Interviewer: Which surface of the target does this antibody Fv cover?

Designer: It covers a patch of strands, loops and helical segments on an RNA-binding protein from Bacteroidales, possibly one domain of a larger protein. Every structure and binding effect we discuss is a computational prediction, with nothing measured.

Interviewer: The target sequence is: MTTHFRLDKYLWAIRAYKTRSLSTEACKNGRIKVNGIVAKASRELKIGDQIGFKVDQLNKQIEVTQLIHNRVNPTLALDNYNDITPKEEIERVEMIRQMKDEKRDRGIGRPSKKDRRDIEKLKGI

The starting binder is: VH: QVQLQQSGAELARPGASVKLSCKATGYDFTDYYMQWVKQRPGQGMEWIGAIYPYSDLIRYTQKFKGKATLTADKSSSTAFMQLRSLASEDSAVYYCARSPRRISLGGFDYWGQGTTLTVSS VL: QAVVTQESALTTSPGETVTLTCRSSTGAVPTYNYANWVQEKPDHLFTGLIGGTSNRVPGVPARFSGSLIGDKAALTITGAQTEDEAIYFCALLYANRWVFGGGTKLTVL

Folding the sequences together gives this model.
Amino acid sequence: MTTHFRLDKYLWAIRAYKTRSLSTEACKNGRIKVNGIVAKASRELKIGDQIGFKVDQLNKQIEVTQLIHNRVNPTLALDNYNDITPKEEIERVEMIRQMKDEKRDRGIGRPSKKDRRDIEKLKGI
Amino acid sequence: QVQLQQSGAELARPGASVKLSCKATGYDFTDYYMQWVKQRPGQGMEWIGAIYPYSDLIRYTQKFKGKATLTADKSSSTAFMQLRSLASEDSAVYYCARSPRRISLGGFDYWGQGTTLTVSS
Amino acid sequence: QAVVTQESALTTSPGETVTLTCRSSTGAVPTYNYANWVQEKPDHLFTGLIGGTSNRVPGVPARFSGSLIGDKAALTITGAQTEDEAIYFCALLYANRWVFGGGTKLTVL
Repeated sequence: MTTHFRLDKYLWAIRAYKTRSLSTEACKNGRIKVNGIVAKASRELKIGDQIGFKVDQLNKQIEVTQLIHNRVNPTLALDNYNDITPKEEIERVEMIRQMKDEKRDRGIGRPSKKDRRDIEKLKGI
Repeated sequence: QVQLQQSGAELARPGASVKLSCKATGYDFTDYYMQWVKQRPGQGMEWIGAIYPYSDLIRYTQKFKGKATLTADKSSSTAFMQLRSLASEDSAVYYCARSPRRISLGGFDYWGQGTTLTVSS
Repeated sequence: QAVVTQESALTTSPGETVTLTCRSSTGAVPTYNYANWVQEKPDHLFTGLIGGTSNRVPGVPARFSGSLIGDKAALTITGAQTEDEAIYFCALLYANRWVFGGGTKLTVL
């Protein structure tokens, strides 16, 4: 019998969140968008829906390709969605990580005006 | 101009392995899936699998799990398919084809010329 | 396992409108099977025509259109030309895996 596919349960099932509680909380805090619109945990998903959510500093985007009710292993999870996160977004987050590593080194002076502009651009400011 | 240039014809013995290549030019290799398709006379077309070179995400049809291994070399913009434990039913023409990252927007738009594999006893 | 079925052969004439269909063994073809249409001409020359049910590949002539008609995906050639004589394959997506139809041989006389 086909049942309703809730946004929060789906995100947990595909391993976007480690627990159902974390997934539900992310929805309740307005951190999850479906087709560009903030969505409630109870939002019924359809195949073709695009889900946006933030993981650390990454604005991740997926497209639903199959609906499931139960949490599956990591390999099987990939069969249920297509990761459509822009390559530029992934590269942006990697650059931010590199700049944080350089800042932690003892003896680095204050960032230059150029470096600050580069960091702000990468963070989307 | 998008082009997919496949490696030349292969002649192999049963039990051997072969590695087929598909060199992409004219676009950003990491932005598109590379699809692999098998065609035999009278058997139609079979989808083998796909690789997304940016992340090395790989999908296979069940029939080809354990038979085919898809890889990609980003530095040379080349996709590879290795076929192992060759048998006569592996004799076919193999195609690579490109498809957009977003499945809803497009499909198998550009195709390689095909690589003929002959497995002789 | 899903089976994708196409007409084995169709005949048309230059200037006529012809529709090729693509049926799924699982029932009606929804948009999320993302129907694809590919043309094969002699000597294994493959060209993509349509993806995502209705999105024409850039450079493909406007006479080729994709749609859903009834329970099937469809490729319509409006004003067929002699160079459209070819084999046409459809493919449907199931859980991120493609399944091809058997192909339709289109003859233009």

How do we refer to their residues?

Designer: Numbering is sequential along each chain, without an antibody scheme. Binder residues are marked VH or VL, and the rest belong to the target. Each step is compared with the reference, meaning the best design so far.

Interviewer: What happens with VH p.Asp31Gly/VH p.Leu57Gly/VL p.Arg97Ile?

Designer: It ranks worse than the start. In the reference, VH Asp31 forms a salt bridge with target Lys87, VH Leu57 rests against Leu78, and VL Arg97 pairs with Asp79. The changes remove both charges and a hydrophobic side chain. The variant has no reliable pose, and the effects cannot be separated.

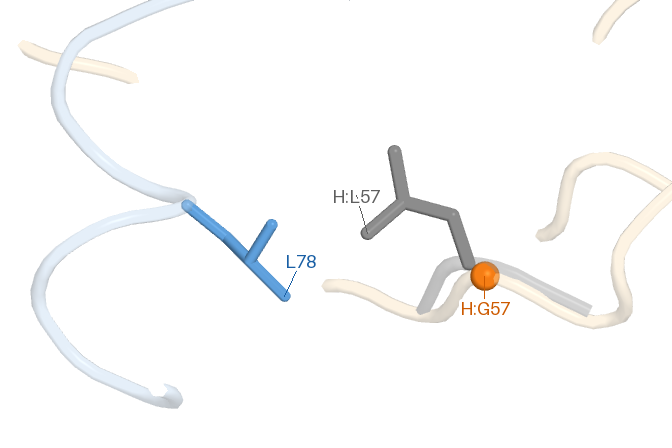
VH p.Leu57Gly is overlaid on the reference pose near target Leu78, with the old side chain gray, the new one orange and the target blue. Here and below, any dashes link polar atoms that lie close in one sampled model; only those that persist from model to model count as bonds in the text.

Interviewer: And VH p.Arg101Pro/VH p.Ile103Val/VL p.Asn96Gly?

Designer: That is inferior by the score. VH Arg101, in CDR-H3, forms a salt bridge with target Asp83, hydrogen-bonds to Asn82 and the backbone of Asp83 and Thr85, and lies against Ile84. VH Ile103 touches Asn82, while VL Asn96 bonds to Thr65 and nearby backbone. The new pose is uncertain, but proline and glycine cannot supply those polar side chains.

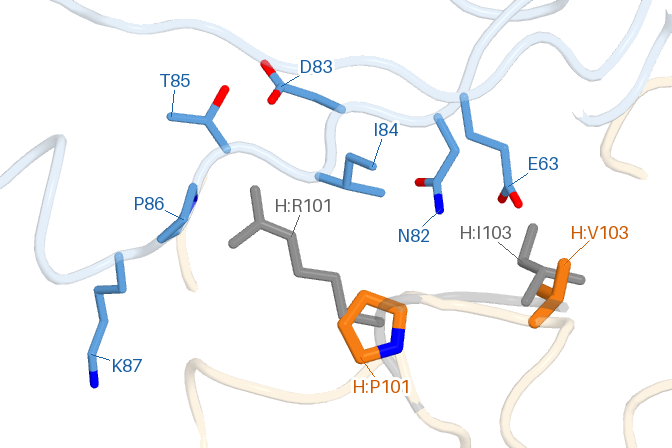
VH p.Arg101Pro/VH p.Ile103Val is overlaid on the reference pose beside target Glu63 and Asn82 through Lys87.

Interviewer: How does VH p.Asp31Gln fare?

Designer: It is computed to be unfavorable, with no dependable placement. Glutamine can still form hydrogen bonds from this CDR-H1 position, but it is longer and neutral. That suggests the charge pairing with target Lys87 matters.

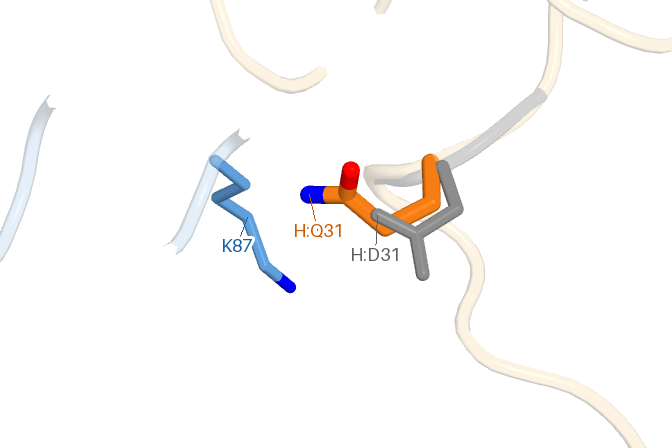
VH p.Asp31Gln is shown on the reference pose with target Lys87.

Interviewer: What about VL p.Asn96Asp?

Designer: It ranks worse. VL Asn96, in CDR-L3, hydrogen-bonds to target Thr65 and the backbone of Asp79 and Tyr81. Aspartate has a similar shape, but its side chain cannot donate to backbone carbonyls and brings negative charge near Asp79. Either could be responsible, though the variant's pose is unresolved.

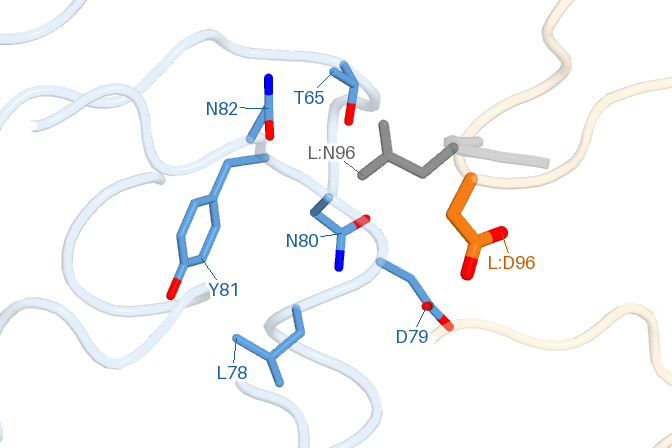
VL p.Asn96Asp is shown on the reference pose with target Thr65 and Leu78 through Asn82.

Interviewer: What does VH p.Leu105Glu do?

Designer: The modelled interface improves, and this becomes the reference. Neither side chain at this CDR-H3 position holds a steady target contact here, so direct contacts don't explain it. The backbone of VH Ile103 gains a hydrogen bond to target Glu63, perhaps because the loop settles differently.

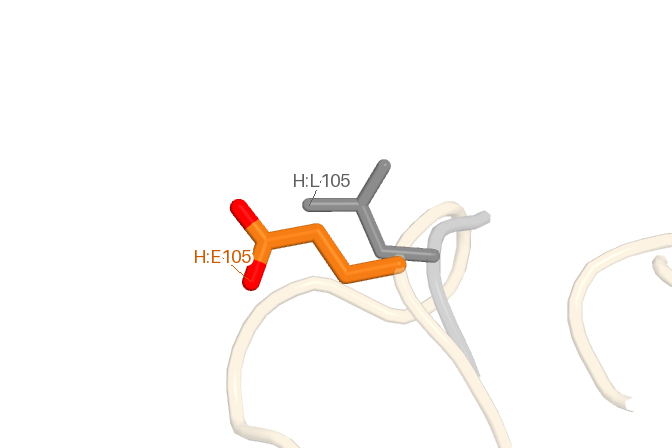
VH p.Leu105Glu is shown with no target residue close enough to draw.

Interviewer: And VH p.Arg59His/VH p.Arg101Gly/VH p.Ile103Pro?

Designer: It is predicted to be severely damaging. VH Arg59, in CDR-H2, reaches the backbone of target Leu78 and Tyr81, and histidine is shorter. Glycine removes the charge facing Asp83, while proline lacks the backbone hydrogen that VH Ile103 may offer Glu63. No trustworthy pose emerges, and any of these could contribute.

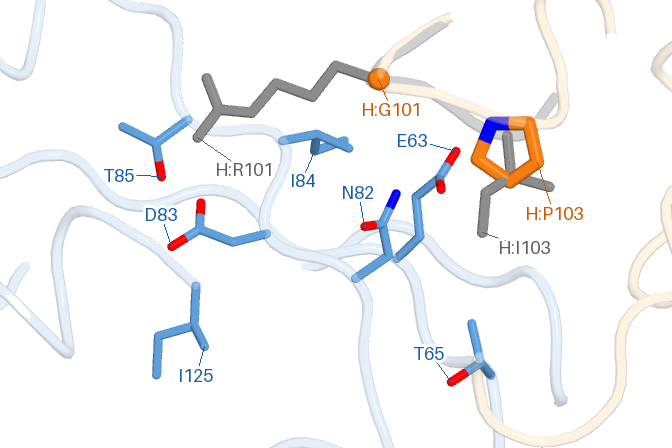
VH p.Arg101Gly/VH p.Ile103Pro is overlaid on the reference pose near target Glu63, Thr65 and Asn82 through Thr85.

Interviewer: How about VH p.Arg59Trp/VH p.Arg102Asn/VH p.Ile103Gln?

Designer: It ranks far worse and cannot be placed reliably. In the reference, VH Arg102 hydrogen-bonds to target Gln61 and lies along Ile84, which asparagine may be too short to do. The step also puts a bulky ring where VH Arg59 meets target backbone, and a polar group where VH Ile103 meets Asn82. None is isolated as the cause.

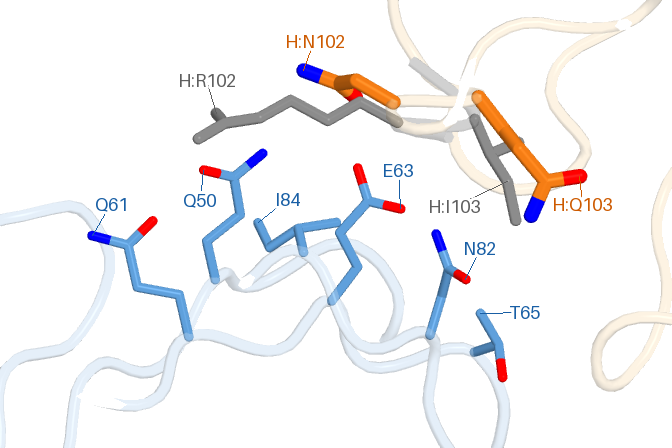
VH p.Arg102Asn/VH p.Ile103Gln is overlaid on the reference pose near target Gln61, Glu63, Asn82 and Ile84.

Interviewer: What comes of VH p.Ser104Thr?

Designer: It is far superior by the score and becomes the reference. Threonine keeps serine's hydrogen bond to Glu63, on a target strand, while adding packing and a backbone hydrogen bond to that residue. Its extra methyl group plausibly fills space and steadies CDR-H3. Elsewhere, VL Ala95 gains a backbone bond to Gln66, and VH Arg59 loses its bond to Tyr81.

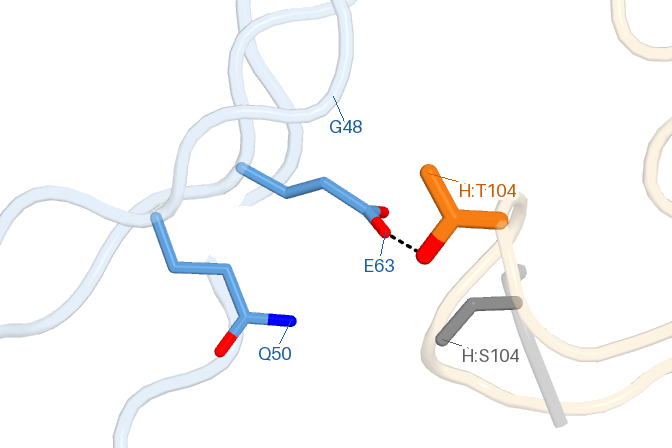
VH p.Ser104Thr is shown with target Gly48, Gln50 and Glu63.

Interviewer: And VH p.Asp31Lys?

Designer: That is computed to be strongly unfavorable. A positive charge replaces the acid paired with target Lys87, and no convincing pose remains. Repulsion is a reasonable inference, and the glutamine result also points to a preference for negative charge here.

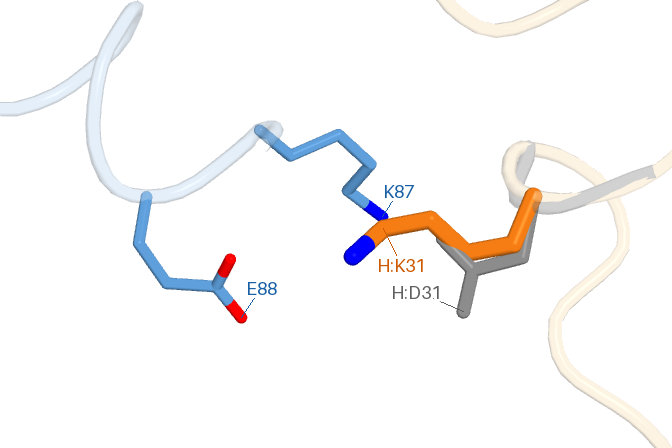
VH p.Asp31Lys is shown on the reference pose with target Lys87 and Glu88.

Interviewer: What happens with VH p.Thr104Asn?

Designer: The modelled interface deteriorates sharply. Where threonine bonds to and nestles against target Glu63, asparagine only grazes Glu63 and Gln50. The pose shifts, VH Arg102 loses a hydrogen bond to Gln50, and VL Asn96 loses its packing against Asp79. Polarity alone seems insufficient, and the site appears to suit a compact side chain with a hydroxyl.

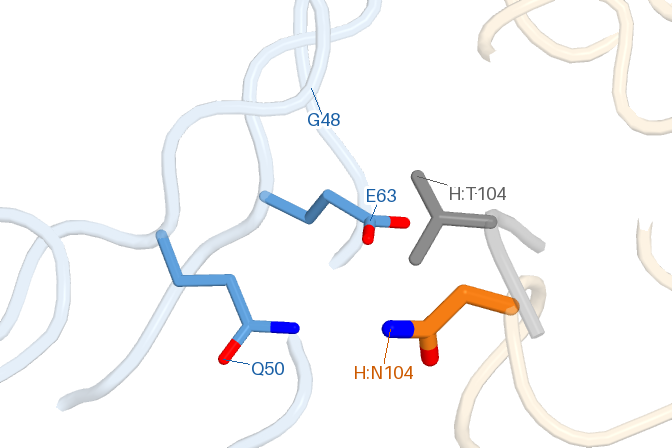
VH p.Thr104Asn is shown with target Gly48, Gln50 and Glu63.

Interviewer: How does VH p.Tyr54Gly fare?

Designer: It ranks much worse. This CDR-H2 tyrosine lies against Lys87 and Ile90 on a target helix. Glycine offers no ring to cover their hydrocarbon surfaces and may loosen the loop, although the variant's pose is too uncertain to tell.

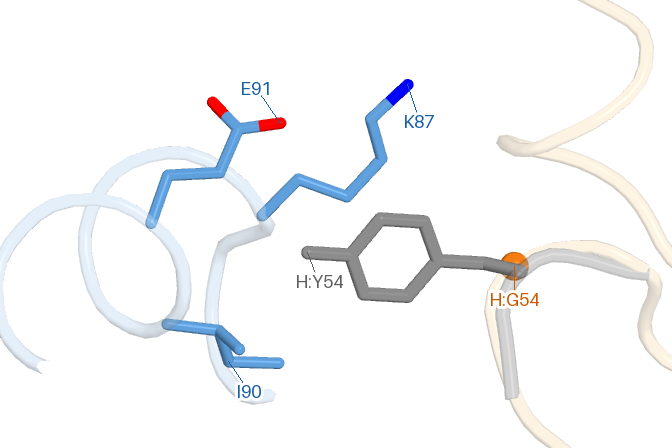
VH p.Tyr54Gly is overlaid on the reference pose beside target Lys87, Ile90 and Glu91.

Interviewer: What about VL p.Arg97Tyr?

Designer: It is far inferior by the score, with no dependable pose. VL Arg97 forms a salt bridge from CDR-L3 to target Asp79, which neutral tyrosine cannot reproduce. The lost charge is a likely reason, consistent with the earlier combination that puts isoleucine here.

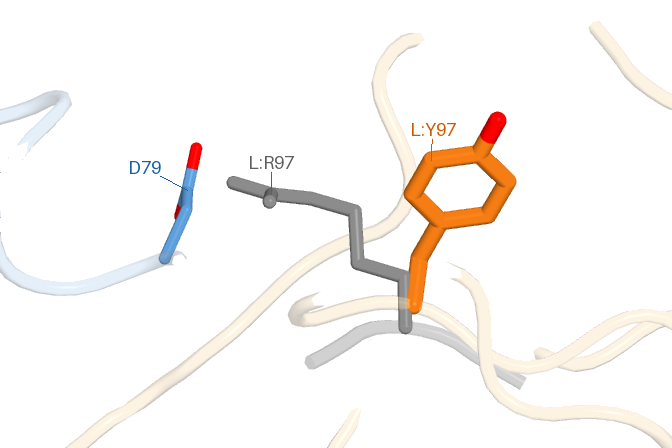
VL p.Arg97Tyr is overlaid on the reference pose beside target Asp79.

Interviewer: And VH p.Tyr52Trp?

Designer: This change is predicted to be advantageous and joins the reference. Tyrosine at this CDR-H2 position only brushes target Lys87, whereas tryptophan rests against Lys87 and Ile90, probably because its larger ring spans the gap. VH Tyr54 also reaches Glu91, and VH Arg59 regains its bond to the Tyr81 backbone. VL Ala95 gives up its bond to Gln66, and VL Asn96 its packing against Asp79.

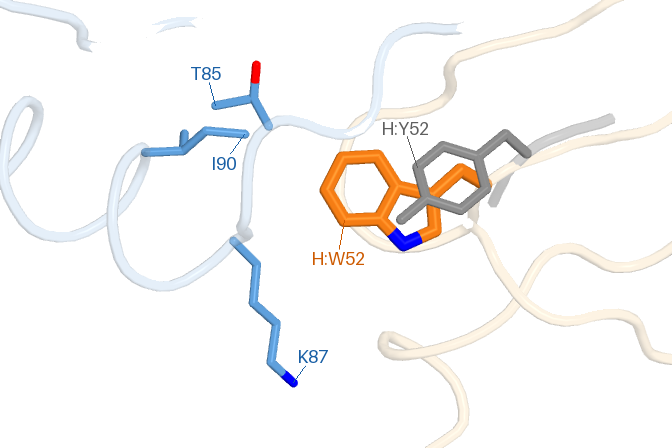
VH p.Tyr52Trp is shown with target Thr85, Lys87 and Ile90.

Interviewer: What does VH p.Asp28Phe do?

Designer: It is predicted to be highly damaging. VH Asp28 is another CDR-H1 acid paired with target Lys87, and with phenylalanine the binder has no reliable placement. Although rings in CDR-H2 lie along that lysine, this position seems to need a partner for its charged tip.

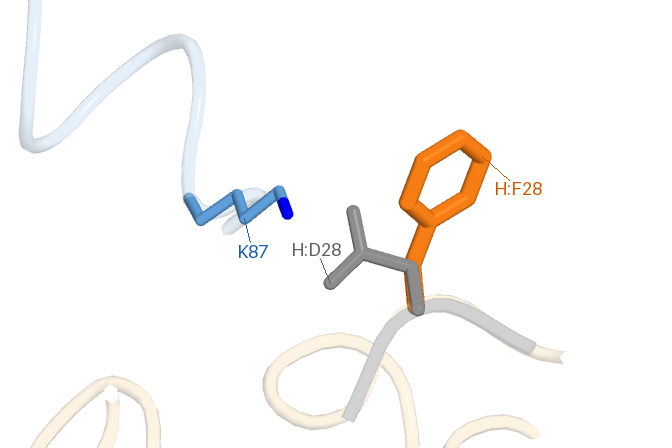
VH p.Asp28Phe is shown on the reference pose with target Lys87.

Interviewer: How about VL p.Ala95Ser?

Designer: It is predicted to be tolerated, ranking about the same, so the reference keeps alanine. That CDR-L3 residue skims target Gln66 and Asp79, while serine hydrogen-bonds to Gln66. The new bond may merely repay the cost of taking those polar groups out of water.

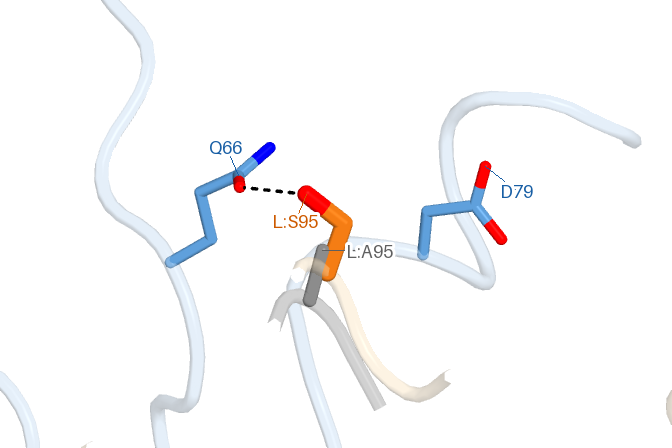
VL p.Ala95Ser is shown with target Gln66 and Asp79.

Interviewer: What comes of VL p.Asn33Gly/VL p.Tyr34Ile/VL p.Trp98Tyr?

Designer: The combination is computed to be favorable and becomes the reference. In CDR-L1, VL Tyr34 makes only glancing contact with target Ile47 and Gly48, whereas isoleucine sits against Ile47, a natural hydrophobic match. VL positions 33 and 98 have no steady target contact before or after. New packing joins VH Arg102 to Gln50, VH Ile103 to Thr65 and VH Thr104 to Gly48, while VH Arg59 loses its Tyr81 bond. No single change can take the credit.

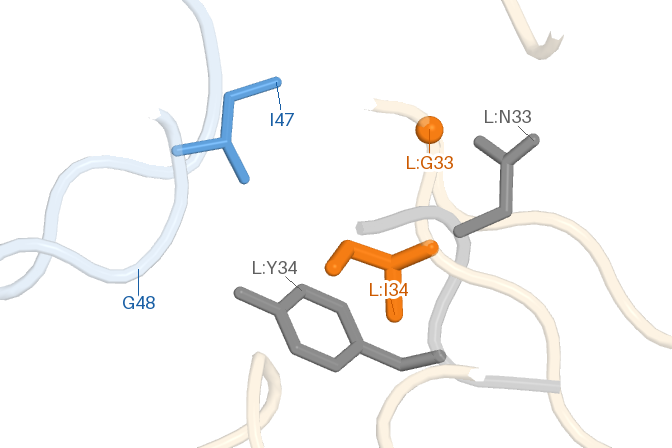
VL p.Asn33Gly/VL p.Tyr34Ile is shown with target Ile47 and Gly48.

Interviewer: And VH p.Tyr33Ser?

Designer: It ranks worse, so tyrosine stays. VH Tyr33 hydrogen-bonds from CDR-H1 to target Asn82, while the shorter serine makes no lasting contact. VH Trp52 also loses its packing against Lys87 and Ile90, and VH Arg59 its bond to Asn82, suggesting that the ring supports its neighbors. New contacts from VL Leu93 to Thr65 and VL Asn96 to Asp79 apparently do not compensate.

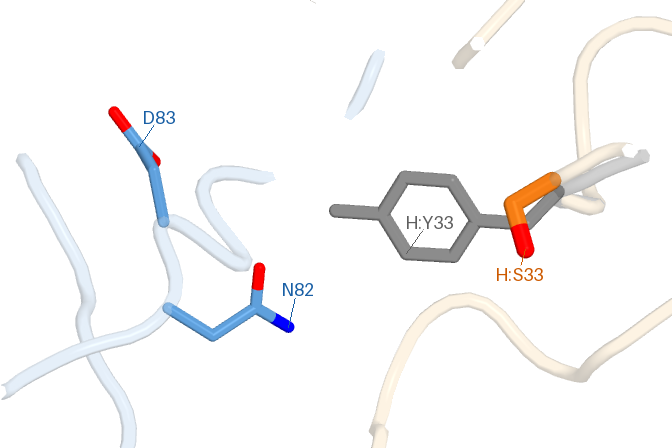
VH p.Tyr33Ser is shown with target Asn82 and Asp83.

Interviewer: Which design is best overall?

Designer: The one carrying VH p.Tyr52Trp/VH p.Ser104Thr/VH p.Leu105Glu and VL p.Asn33Gly/VL p.Tyr34Ile/VL p.Trp98Tyr. It ranks far better than the start and has a confidently predicted interface, in which VH Glu105 now hydrogen-bonds to target Gln50.

Its sequence is: VH: QVQLQQSGAELARPGASVKLSCKATGYDFTDYYMQWVKQRPGQGMEWIGAIWPYSDLIRYTQKFKGKATLTADKSSSTAFMQLRSLASEDSAVYYCARSPRRITEGGFDYWGQGTTLTVSS VL: QAVVTQESALTTSPGETVTLTCRSSTGAVPTYGIANWVQEKPDHLFTGLIGGTSNRVPGVPARFSGSLIGDKAALTITGAQTEDEAIYFCALLYANRYVFGGGTKLTVL

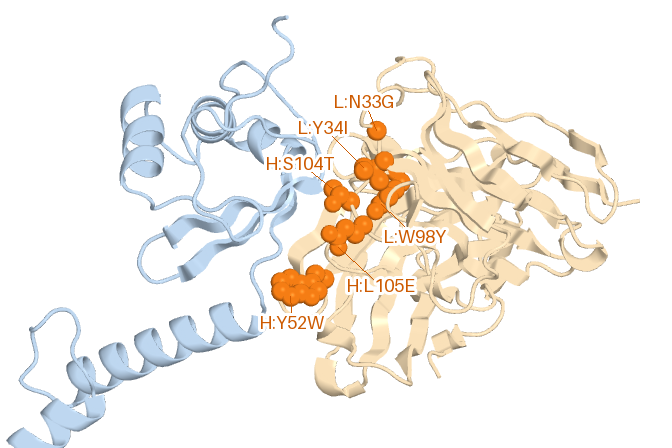
The final complex is shown with the target pale blue, the binder pale orange and the side chains that differ from the start as orange spheres.

Interviewer: What does this target want from a binder?

Designer: Around target Lys87, the predictions favor acids at VH Asp28 and VH Asp31, with the broad rings of VH Trp52 and VH Tyr54 covering that lysine and Ile90. At Glu63 they favor the compact, branched VH Thr104, and at Asn82 the long reach of VH Tyr33. Asp79 is best met by the positive VL Arg97, and Thr65 and nearby backbone by the neutral amide of VL Asn96.

They also favor keeping VH Arg59, VH Arg101, VH Arg102 and VH Ile103, and placing hydrophobic VL Ile34 against Ile47, though that evidence comes only from combined changes. They argue against neutralizing or reversing the paired charges, trimming VH Tyr33 or VH Tyr54 to small residues, and putting aspartate at VL position 96 or asparagine at VH position 104.